Engineer: The target is a TusA family sulfurtransferase from a Candidatus Rokubacteria bacterium: MPGADLKLDCVGLFCPMPVLKTREAMRRLEPGQILEMTSDDPASEADVRSWTTRTGNELMEIDRNGATFRFLIRKAR

The starting antibody Fv, numbered sequentially along its heavy (HC) and light (LC) chains, is: VH: QVQLQQSGAELVKPGASVKLSCKASGYNGELLPMYWVKQRPGQGLEWIGEINSQNDKTNFNEKFKSKATLTVDKSSSTAYMQLSSLTSEDSAVYYCTRGYYFAYWGQGTLVTVSA VL: DIQMTQSPASLSVSVGETVTITCRASENIGDALAWYQQKQGKSPQLLVYAASKLADGVPSRFSGSGSGTQYSLKINSLQSEDFGSYYCQHSYTITRTFGGGTKLEIK

Predicted starting complex, target first:
Amino acid sequence: MPGADLKLDCVGLFCPMPVLKTREAMRRLEPGQILEMTSDDPASEADVRSWTTRTGNELMEIDRNGATFRFLIRKAR
Amino acid sequence: QVQLQQSGAELVKPGASVKLSCKASGYNGELLPMYWVKQRPGQGLEWIGEINSQNDKTNFNEKFKSKATLTVDKSSSTAYMQLSSLTSEDSAVYYCTRGYYFAYWGQGTLVTVSA
Amino acid sequence: DIQMTQSPASLSVSVGETVTITCRASENIGDALAWYQQKQGKSPQLLVYAASKLADGVPSRFSGSGSGTQYSLKINSLQSEDFGSYYCQHSYTITRTFGGGTKLEIK
Repeated sequence: MPGADLKLDCVGLFCPMPVLKTREAMRRLEPGQILEMTSDDPASEADVRSWTTRTGNELMEIDRNGATFRFLIRKAR
Repeated sequence: QVQLQQSGAELVKPGASVKLSCKASGYNGELLPMYWVKQRPGQGLEWIGEINSQNDKTNFNEKFKSKATLTVDKSSSTAYMQLSSLTSEDSAVYYCTRGYYFAYWGQGTLVTVSA
Repeated sequence: DIQMTQSPASLSVSVGETVTITCRASENIGDALAWYQQKQGKSPQLLVYAASKLADGVPSRFSGSGSGTQYSLKINSLQSEDFGSYYCQHSYTITRTFGGGTKLEIK
């Protein structure tokens, strides 16, 4: 889904790199803004759910397209 | 595909409360917020608020904060909206919708508040 | 809240004509704008998202454009199934606001 304020391509990266890059990218956003992150690491869904739960950032969507995940995350506040 | 099945029409008296439901199915992935929209007869659309099923966090249009209560039952994939202290102004069709750009809509639930 | 001013409120046109509906935001909303179609007695359906991208299954005679505070939905060669109401909506903030709607009627 388009409409993200920042897009982050993590295809080809493995745990912990997709979440670490997500955290870094999220620092560049204001509350309410949207990050789209793509990853083909099988661990990413669990890692992103854990990270959003721990940090309070809002997980908006998870799409699966083949081996690739697309996450839409809204920065908290 | 994605289906949002809403509860049936409600005929209720002023001052009462009503609880509307929206059951989600059919998505290969996860659409976490459920959004709610109001439409009075012959009128436009108003966003009421949202609830995120991951953490039950809600965000409301300020106009509806004291009117609507949003909950979710993850085990049944069902979202609920309770409307309290009903008046004639609450007579409307209420939609649930999903997807960041509201790509999926329920069929709507008509609420009629009549003495 | 960001206000969305939609015009015209209603429009009477014939099949085959080209229609443009406009929406103005009270603040810059970038591309965070969607258009919905609602046929009489039915739920709204997404037509356009991110200001200019067509939702799946939407005919190419529909197009969205605009940025900043000014947005348009254009319907080329209007078909009989296109009559109904149209709404813009922004998603720039957590609070979403719809335009007032445009009722498109057959002449």

Analyst: Every structure and effect on binding here comes from computation, not measurement.

Engineer: Does HC Y101S with LC R96K hurt binding?

Analyst: Yes, predicted binding suffers badly. HC Y101 only grazes target P2 and G3, and LC R96 sits near the like-charged target R74. These modest contacts don't explain why the mutant has no reliable pose.

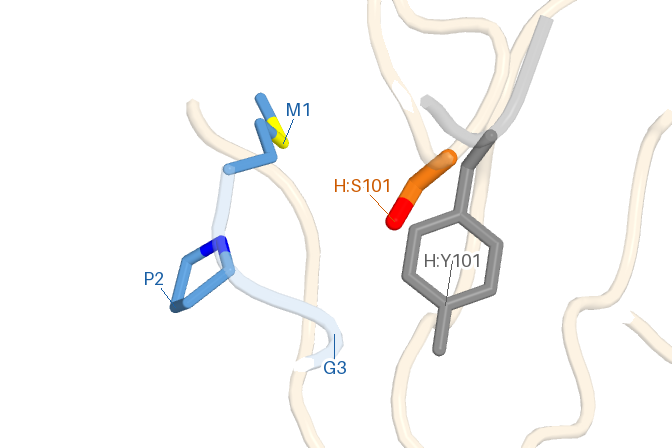
HC Y101S beside target M1, P2 and G3, with the old side chain gray, the new one orange and target residues blue. These views use one predicted model apiece and draw its polar contacts as dashes; the text follows the consensus of the predictions, so the two can differ.

Engineer: What consequence do HC N28H and Q54L have?

Analyst: Predicted binding becomes much weaker, with no dependable placement. HC N28 barely reaches the target, but HC Q54 hydrogen-bonds to target T52 and rests against L59. Leucine cannot make that bond, which may matter.

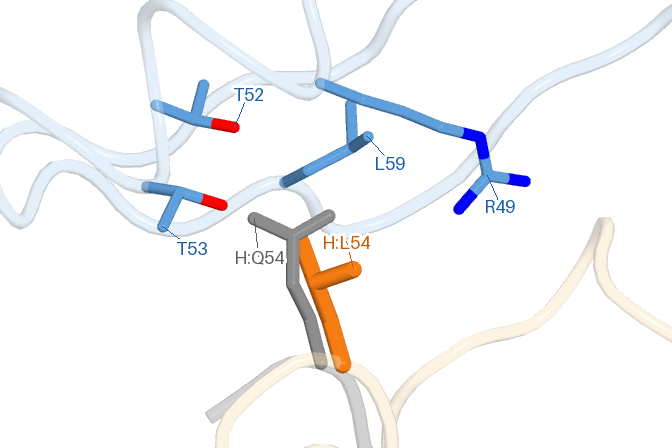
HC Q54L beside target R49, T52, T53 and L59.

Engineer: Are HC L31Y and LC T93D expected to increase affinity?

Analyst: Yes, an increase is expected, and this mutant becomes the reference for further mutations. Neither old residue makes steady contact. The tyrosine now lies against target E61, plausibly burying more surface, while the aspartate brushes target G32.

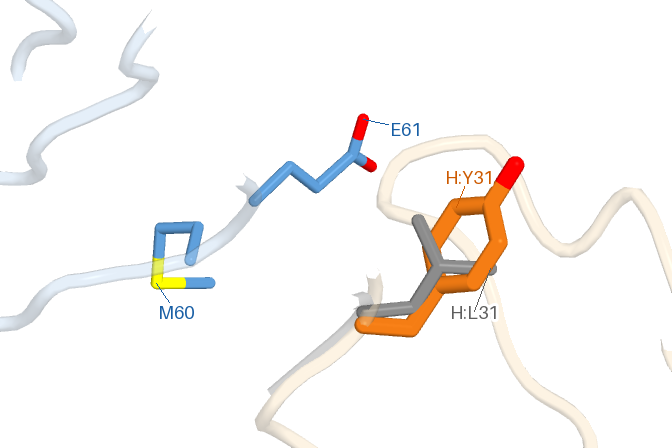
HC L31Y near target M60 and E61.

Engineer: Does HC K57Y with LC Y49D, D93E and I94T hurt binding?

Analyst: Yes, severely in the prediction, leaving the pose uncertain. Tyrosine cannot keep HC K57's salt bridge to target E58. Packing may suffer too, since LC Y49 covers target M1 and P2, and LC I94 meets target R74 and R77.

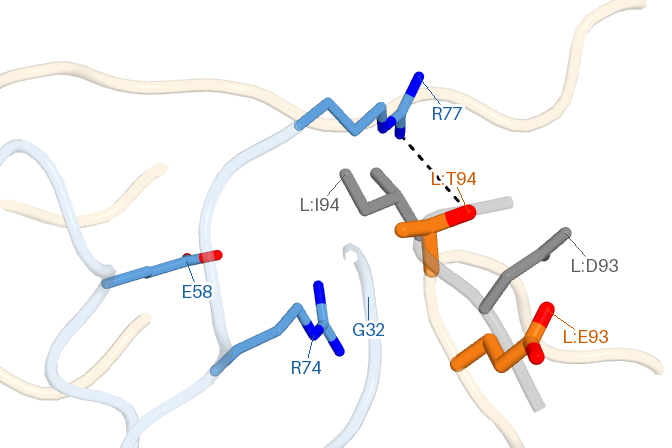
LC I94T and D93E with target G32, E58, R74 and R77.

Engineer: What do HC G29I, P33I and Y100A with LC A32S do?

Analyst: Predicted binding becomes stronger, giving a new reference. HC I29 reaches target D63, HC I33 keeps the contact with target M60, and LC S32 adds a hydrogen bond to target D5. HC E30 also gains a salt bridge to target R64. Together these apparently outweigh losing HC Y100's packing against target P2, I34, M60 and L72.

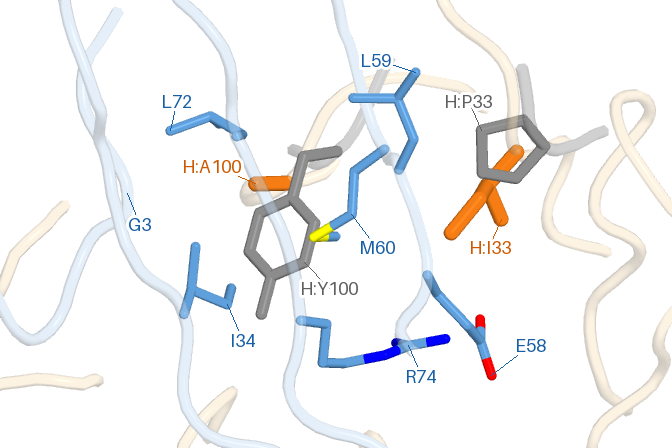
HC Y100A and P33I among target I34, M60 and L72.

Engineer: Should HC E30D, Y31W and N52I with LC I94V raise affinity?

Analyst: No, a large decrease is expected, without a credible pose. The shorter aspartate may strain HC E30's salt bridges to target R49 and R64, and isoleucine lacks the amide of HC N52, which hydrogen-bonds to the target L59 backbone.

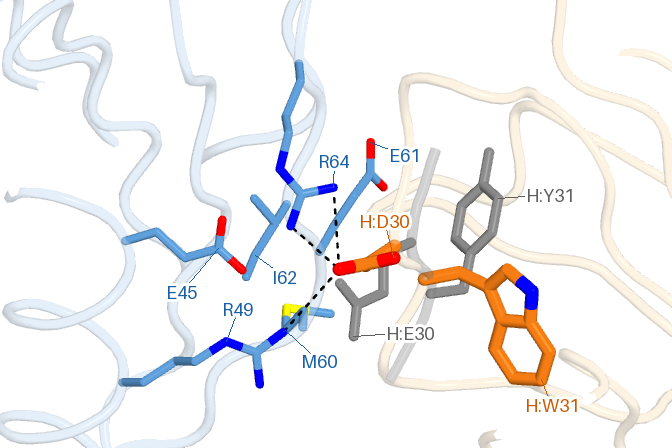
HC E30D and Y31W near target R49, E61 and R64.

Engineer: Do HC N52D and LC I94G hurt binding?

Analyst: Yes, modelled binding drops sharply, and no pose is trustworthy. Aspartate may disrupt the bond to the target L59 backbone, while glycine removes the side chain lying against target G32, R74 and R77. Either could be responsible.

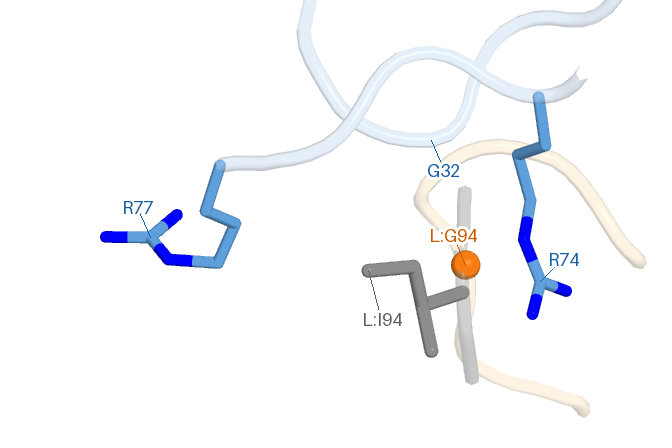
LC I94G laid onto the reference pose, with target G32, R74 and R77.

Engineer: What follows from HC Y31R and L32I with LC D93W and R96G?

Analyst: Computed binding becomes much weaker. Both HC positions lose their packing against target E61, and HC N52 loses its bond to target L59. Among the gains, LC W93 meets target P31 and LC G96 removes a like charge near target R74, but these apparently cannot compensate.

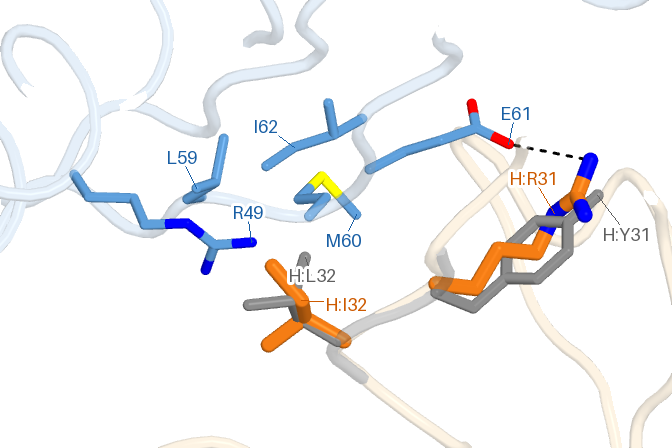
HC L32I and Y31R along target L59, M60, E61 and I62.

Engineer: Are HC L32Q and G99D expected to increase affinity?

Analyst: No, a steep decrease is expected, with the pose unresolved. HC L32 lies along target L59 to E61 and pairs backbones with M60, a setting that probably favors a nonpolar side chain. HC G99 skims target E61, which might repel an aspartate.

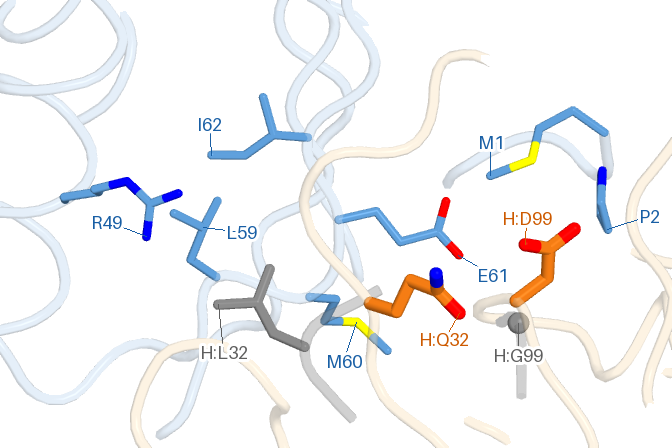
HC L32Q and G99D with target P2, L59, M60 and E61.

Engineer: Do HC I29S, I33A and A103D with LC K53N hurt binding?

Analyst: Yes, predicted binding weakens. HC S29 adds a hydrogen bond to target D63, HC A33 still meets target M60, HC D103 reaches target P2, and LC 53 stays out of contact. LC I94 loses target R74, but the contacts give no clear cause.

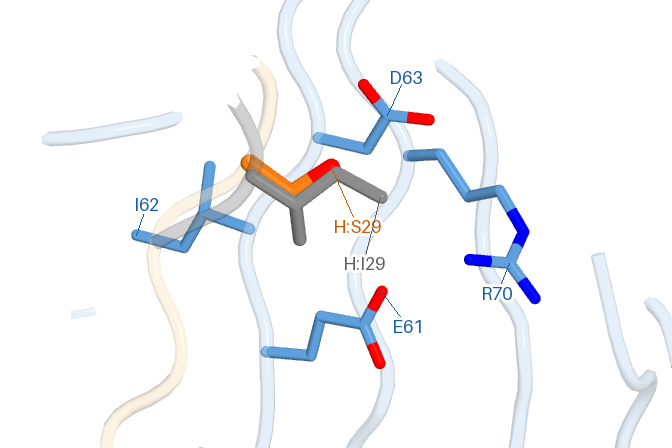
HC I29S near target E61, D63 and R70.

Engineer: How do HC E30F and L32N with LC S32D and R96K affect binding?

Analyst: It is predicted to become far weaker, with no convincing pose. Phenylalanine cannot form salt bridges with target R49 and R64, asparagine gives up leucine's nonpolar surface, and LC D32 may repel target D5.

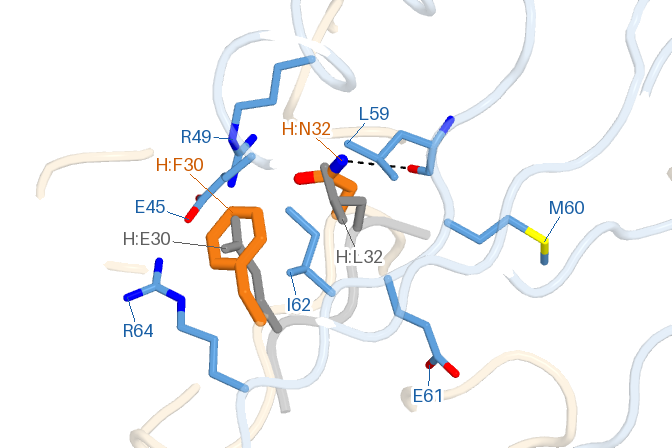
HC E30F and L32N with target R49, M60 and R64.

Engineer: Should HC I29G and Q54Y increase affinity?

Analyst: No, a large decrease is expected, and placement is unreliable. Glycine gives up the packing against target D63, though the starting design docks with it. That casts suspicion on tyrosine, perhaps too bulky where HC Q54 hydrogen-bonds to target R49 and T52.

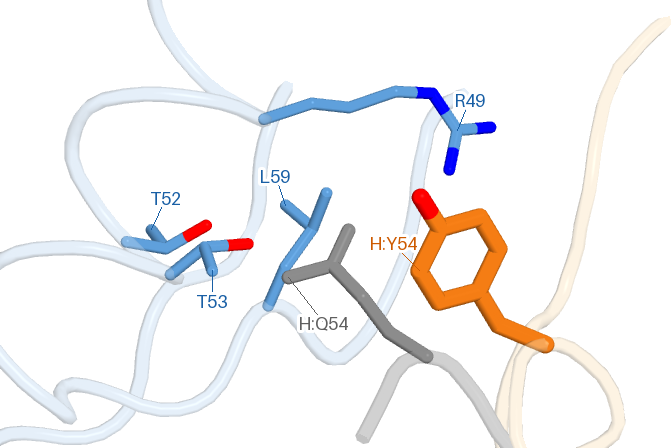
HC Q54Y beside target R49, T52, T53 and L59.

Engineer: Do HC N28G, I29S, N55S and Y101R hurt binding?

Analyst: No, predicted binding is essentially unchanged, and the reference stays. HC 28 and 55 make no steady contact either way, and HC R101 keeps target P2 but not G3. New hydrogen bonds to target D63 and T53 may offset lost contacts with target D5 and L59.

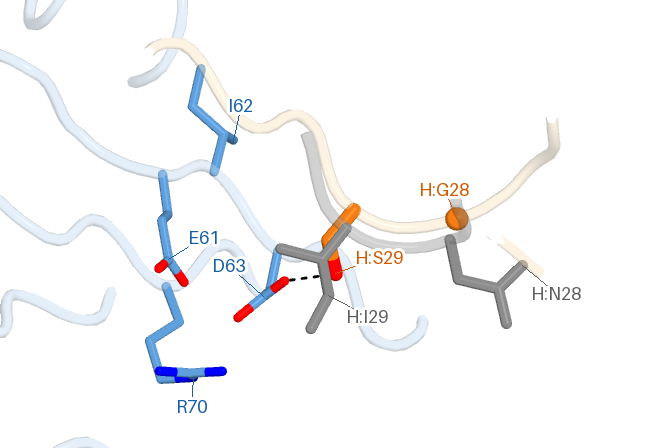
HC I29S and N28G near target E61, D63 and R70.

Engineer: What consequence do HC Y101T and LC T95V have?

Analyst: Predicted binding becomes much stronger, making this the reference. HC T101 keeps target P2 and lets go of G3, while LC 95 has no steady contact before or after. The contacts don't explain the gain, and neither mutation can be credited alone.

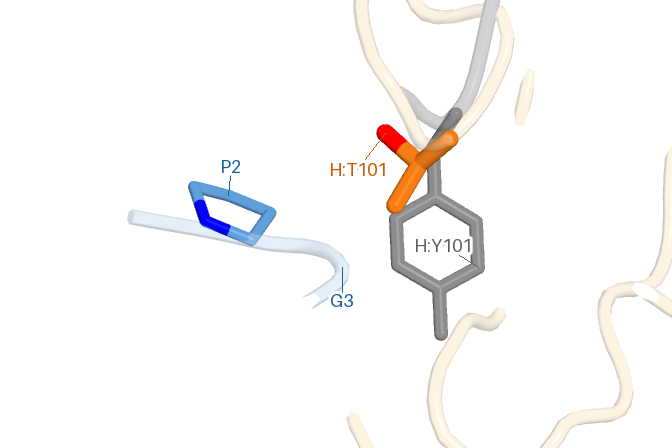
HC Y101T beside target P2 and G3.

Engineer: Are HC E30N and Y31V expected to increase affinity?

Analyst: No, a large decrease is expected. HC N30 keeps the backbone pairing with target I62 but loses the salt bridges to target R49 and R64, suggesting that the charge matters. HC V31 still meets target E61, although HC L32 loses its packing against target E61 and I62.

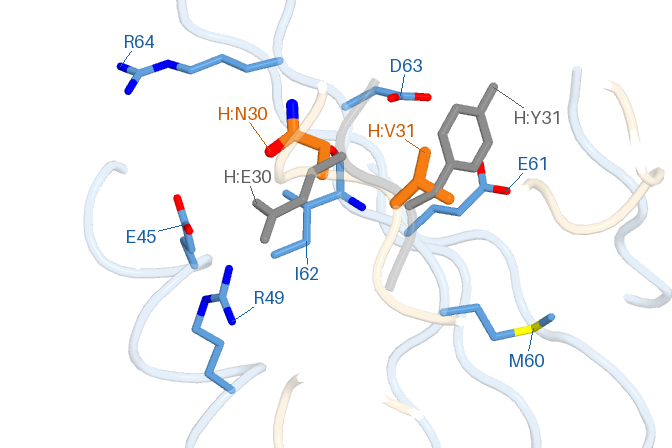
HC E30N and Y31V with target R49, E61, I62 and R64.

Engineer: Do HC N52S, A100V and T101R with LC R96Y hurt binding?

Analyst: Yes, modelled binding falls greatly. HC V100 gains packing against target M60 and L72, and LC Y96 hydrogen-bonds to target R74. However, HC S52 loses the bond to the target L59 backbone, and HC R101 trades target P2 for a bond to G3. Those losses may dominate.

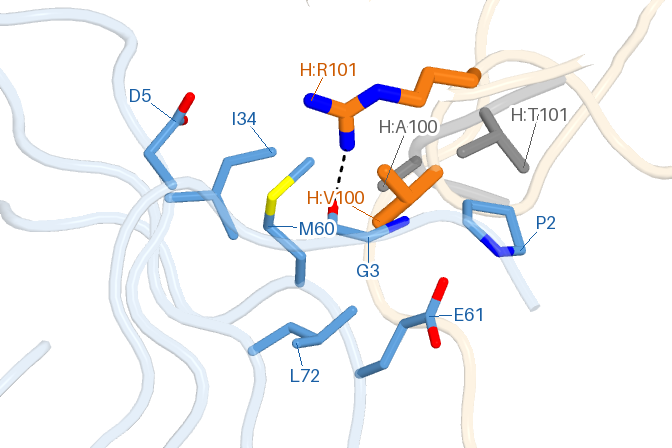
HC A100V and T101R among target P2, G3, M60 and L72.

Engineer: What happens with HC N28Q, N52G and T101Y plus LC S32A?

Analyst: Predicted binding becomes much weaker, and the pose shifts. HC Q28 gains target R64 and HC Y101 takes over bonding to target D5 from LC 32. But HC G52 and L32 lose target L59, and HC E30 loses target R49, so the new contacts seem poor substitutes.

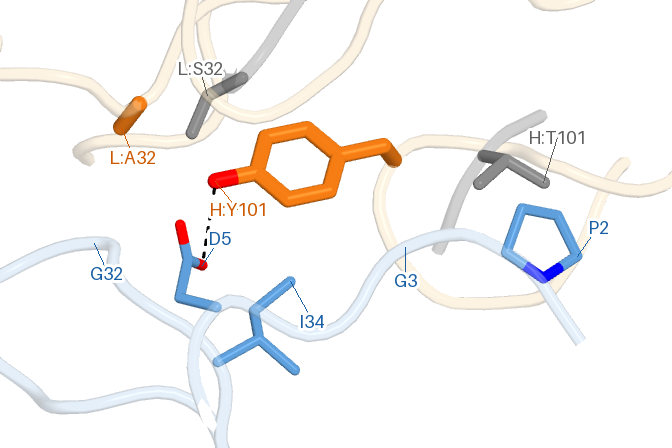
HC T101Y and LC S32A near target G3, D5, G32 and I34.

Engineer: Should HC Y31V, I33G and T101K with LC S32D raise affinity?

Analyst: No, a decrease is expected. HC K101 forms a salt bridge with target D5, but LC D32 puts a negative charge beside that same residue. The smaller HC V31 and G33 also lose packing against target E61 and M60, which probably contributes.

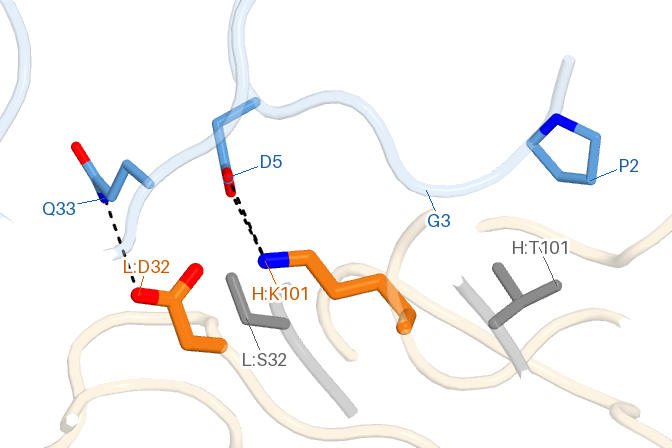
HC T101K and LC S32D near target G3, D5 and Q33.

Engineer: Which design comes out best?

Analyst: The one carrying HC G29I, L31Y, P33I, Y100A and Y101T with LC A32S, T93D and T95V. It is predicted to bind far better than the start, with a confidently modelled interface.

Its sequence is: VH: QVQLQQSGAELVKPGASVKLSCKASGYNIEYLIMYWVKQRPGQGLEWIGEINSQNDKTNFNEKFKSKATLTVDKSSSTAYMQLSSLTSEDSAVYYCTRGATFAYWGQGTLVTVSA VL: DIQMTQSPASLSVSVGETVTITCRASENIGDSLAWYQQKQGKSPQLLVYAASKLADGVPSRFSGSGSGTQYSLKINSLQSEDFGSYYCQHSYDIVRTFGGGTKLEIK

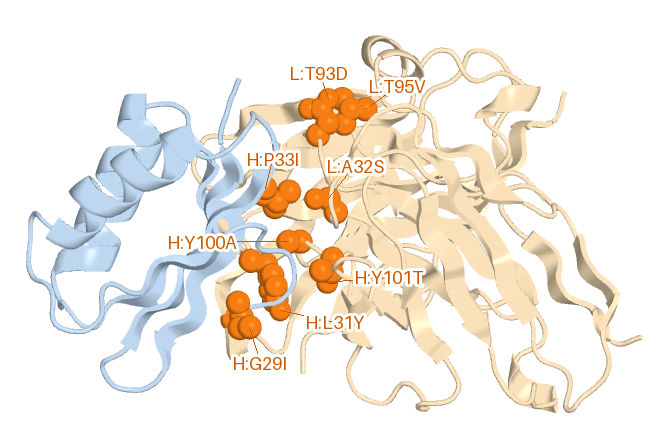
The whole final complex, with the target pale blue, the binder pale orange and side chains that differ from the start as orange spheres.

Engineer: What does this target want from a binder?

Analyst: The predictions favor a first HC loop that pairs backbones with target M60 and I62. Along it they prefer glutamate at HC 30 to bridge target R49 and R64, tyrosine at HC 31 against target E61, and nonpolar HC L32 and I33 over target M60. Nearby, they favor the hydrogen-bonding amides of HC N52 and Q54, and the salt bridges from HC K57 to target E58 and HC E50 to target R74.

At the edges, the favored design uses small HC A100 and T101, aromatic LC Y49 against target P2, neutral polar LC S32 beside target D5, and nonpolar LC I94 against target R74. The predictions argue against replacing HC E30, N52 or Q54, making HC 32 polar, shrinking LC I94, or placing an acid at LC 32. Because the mutations come in groups, each single-position preference remains an inference.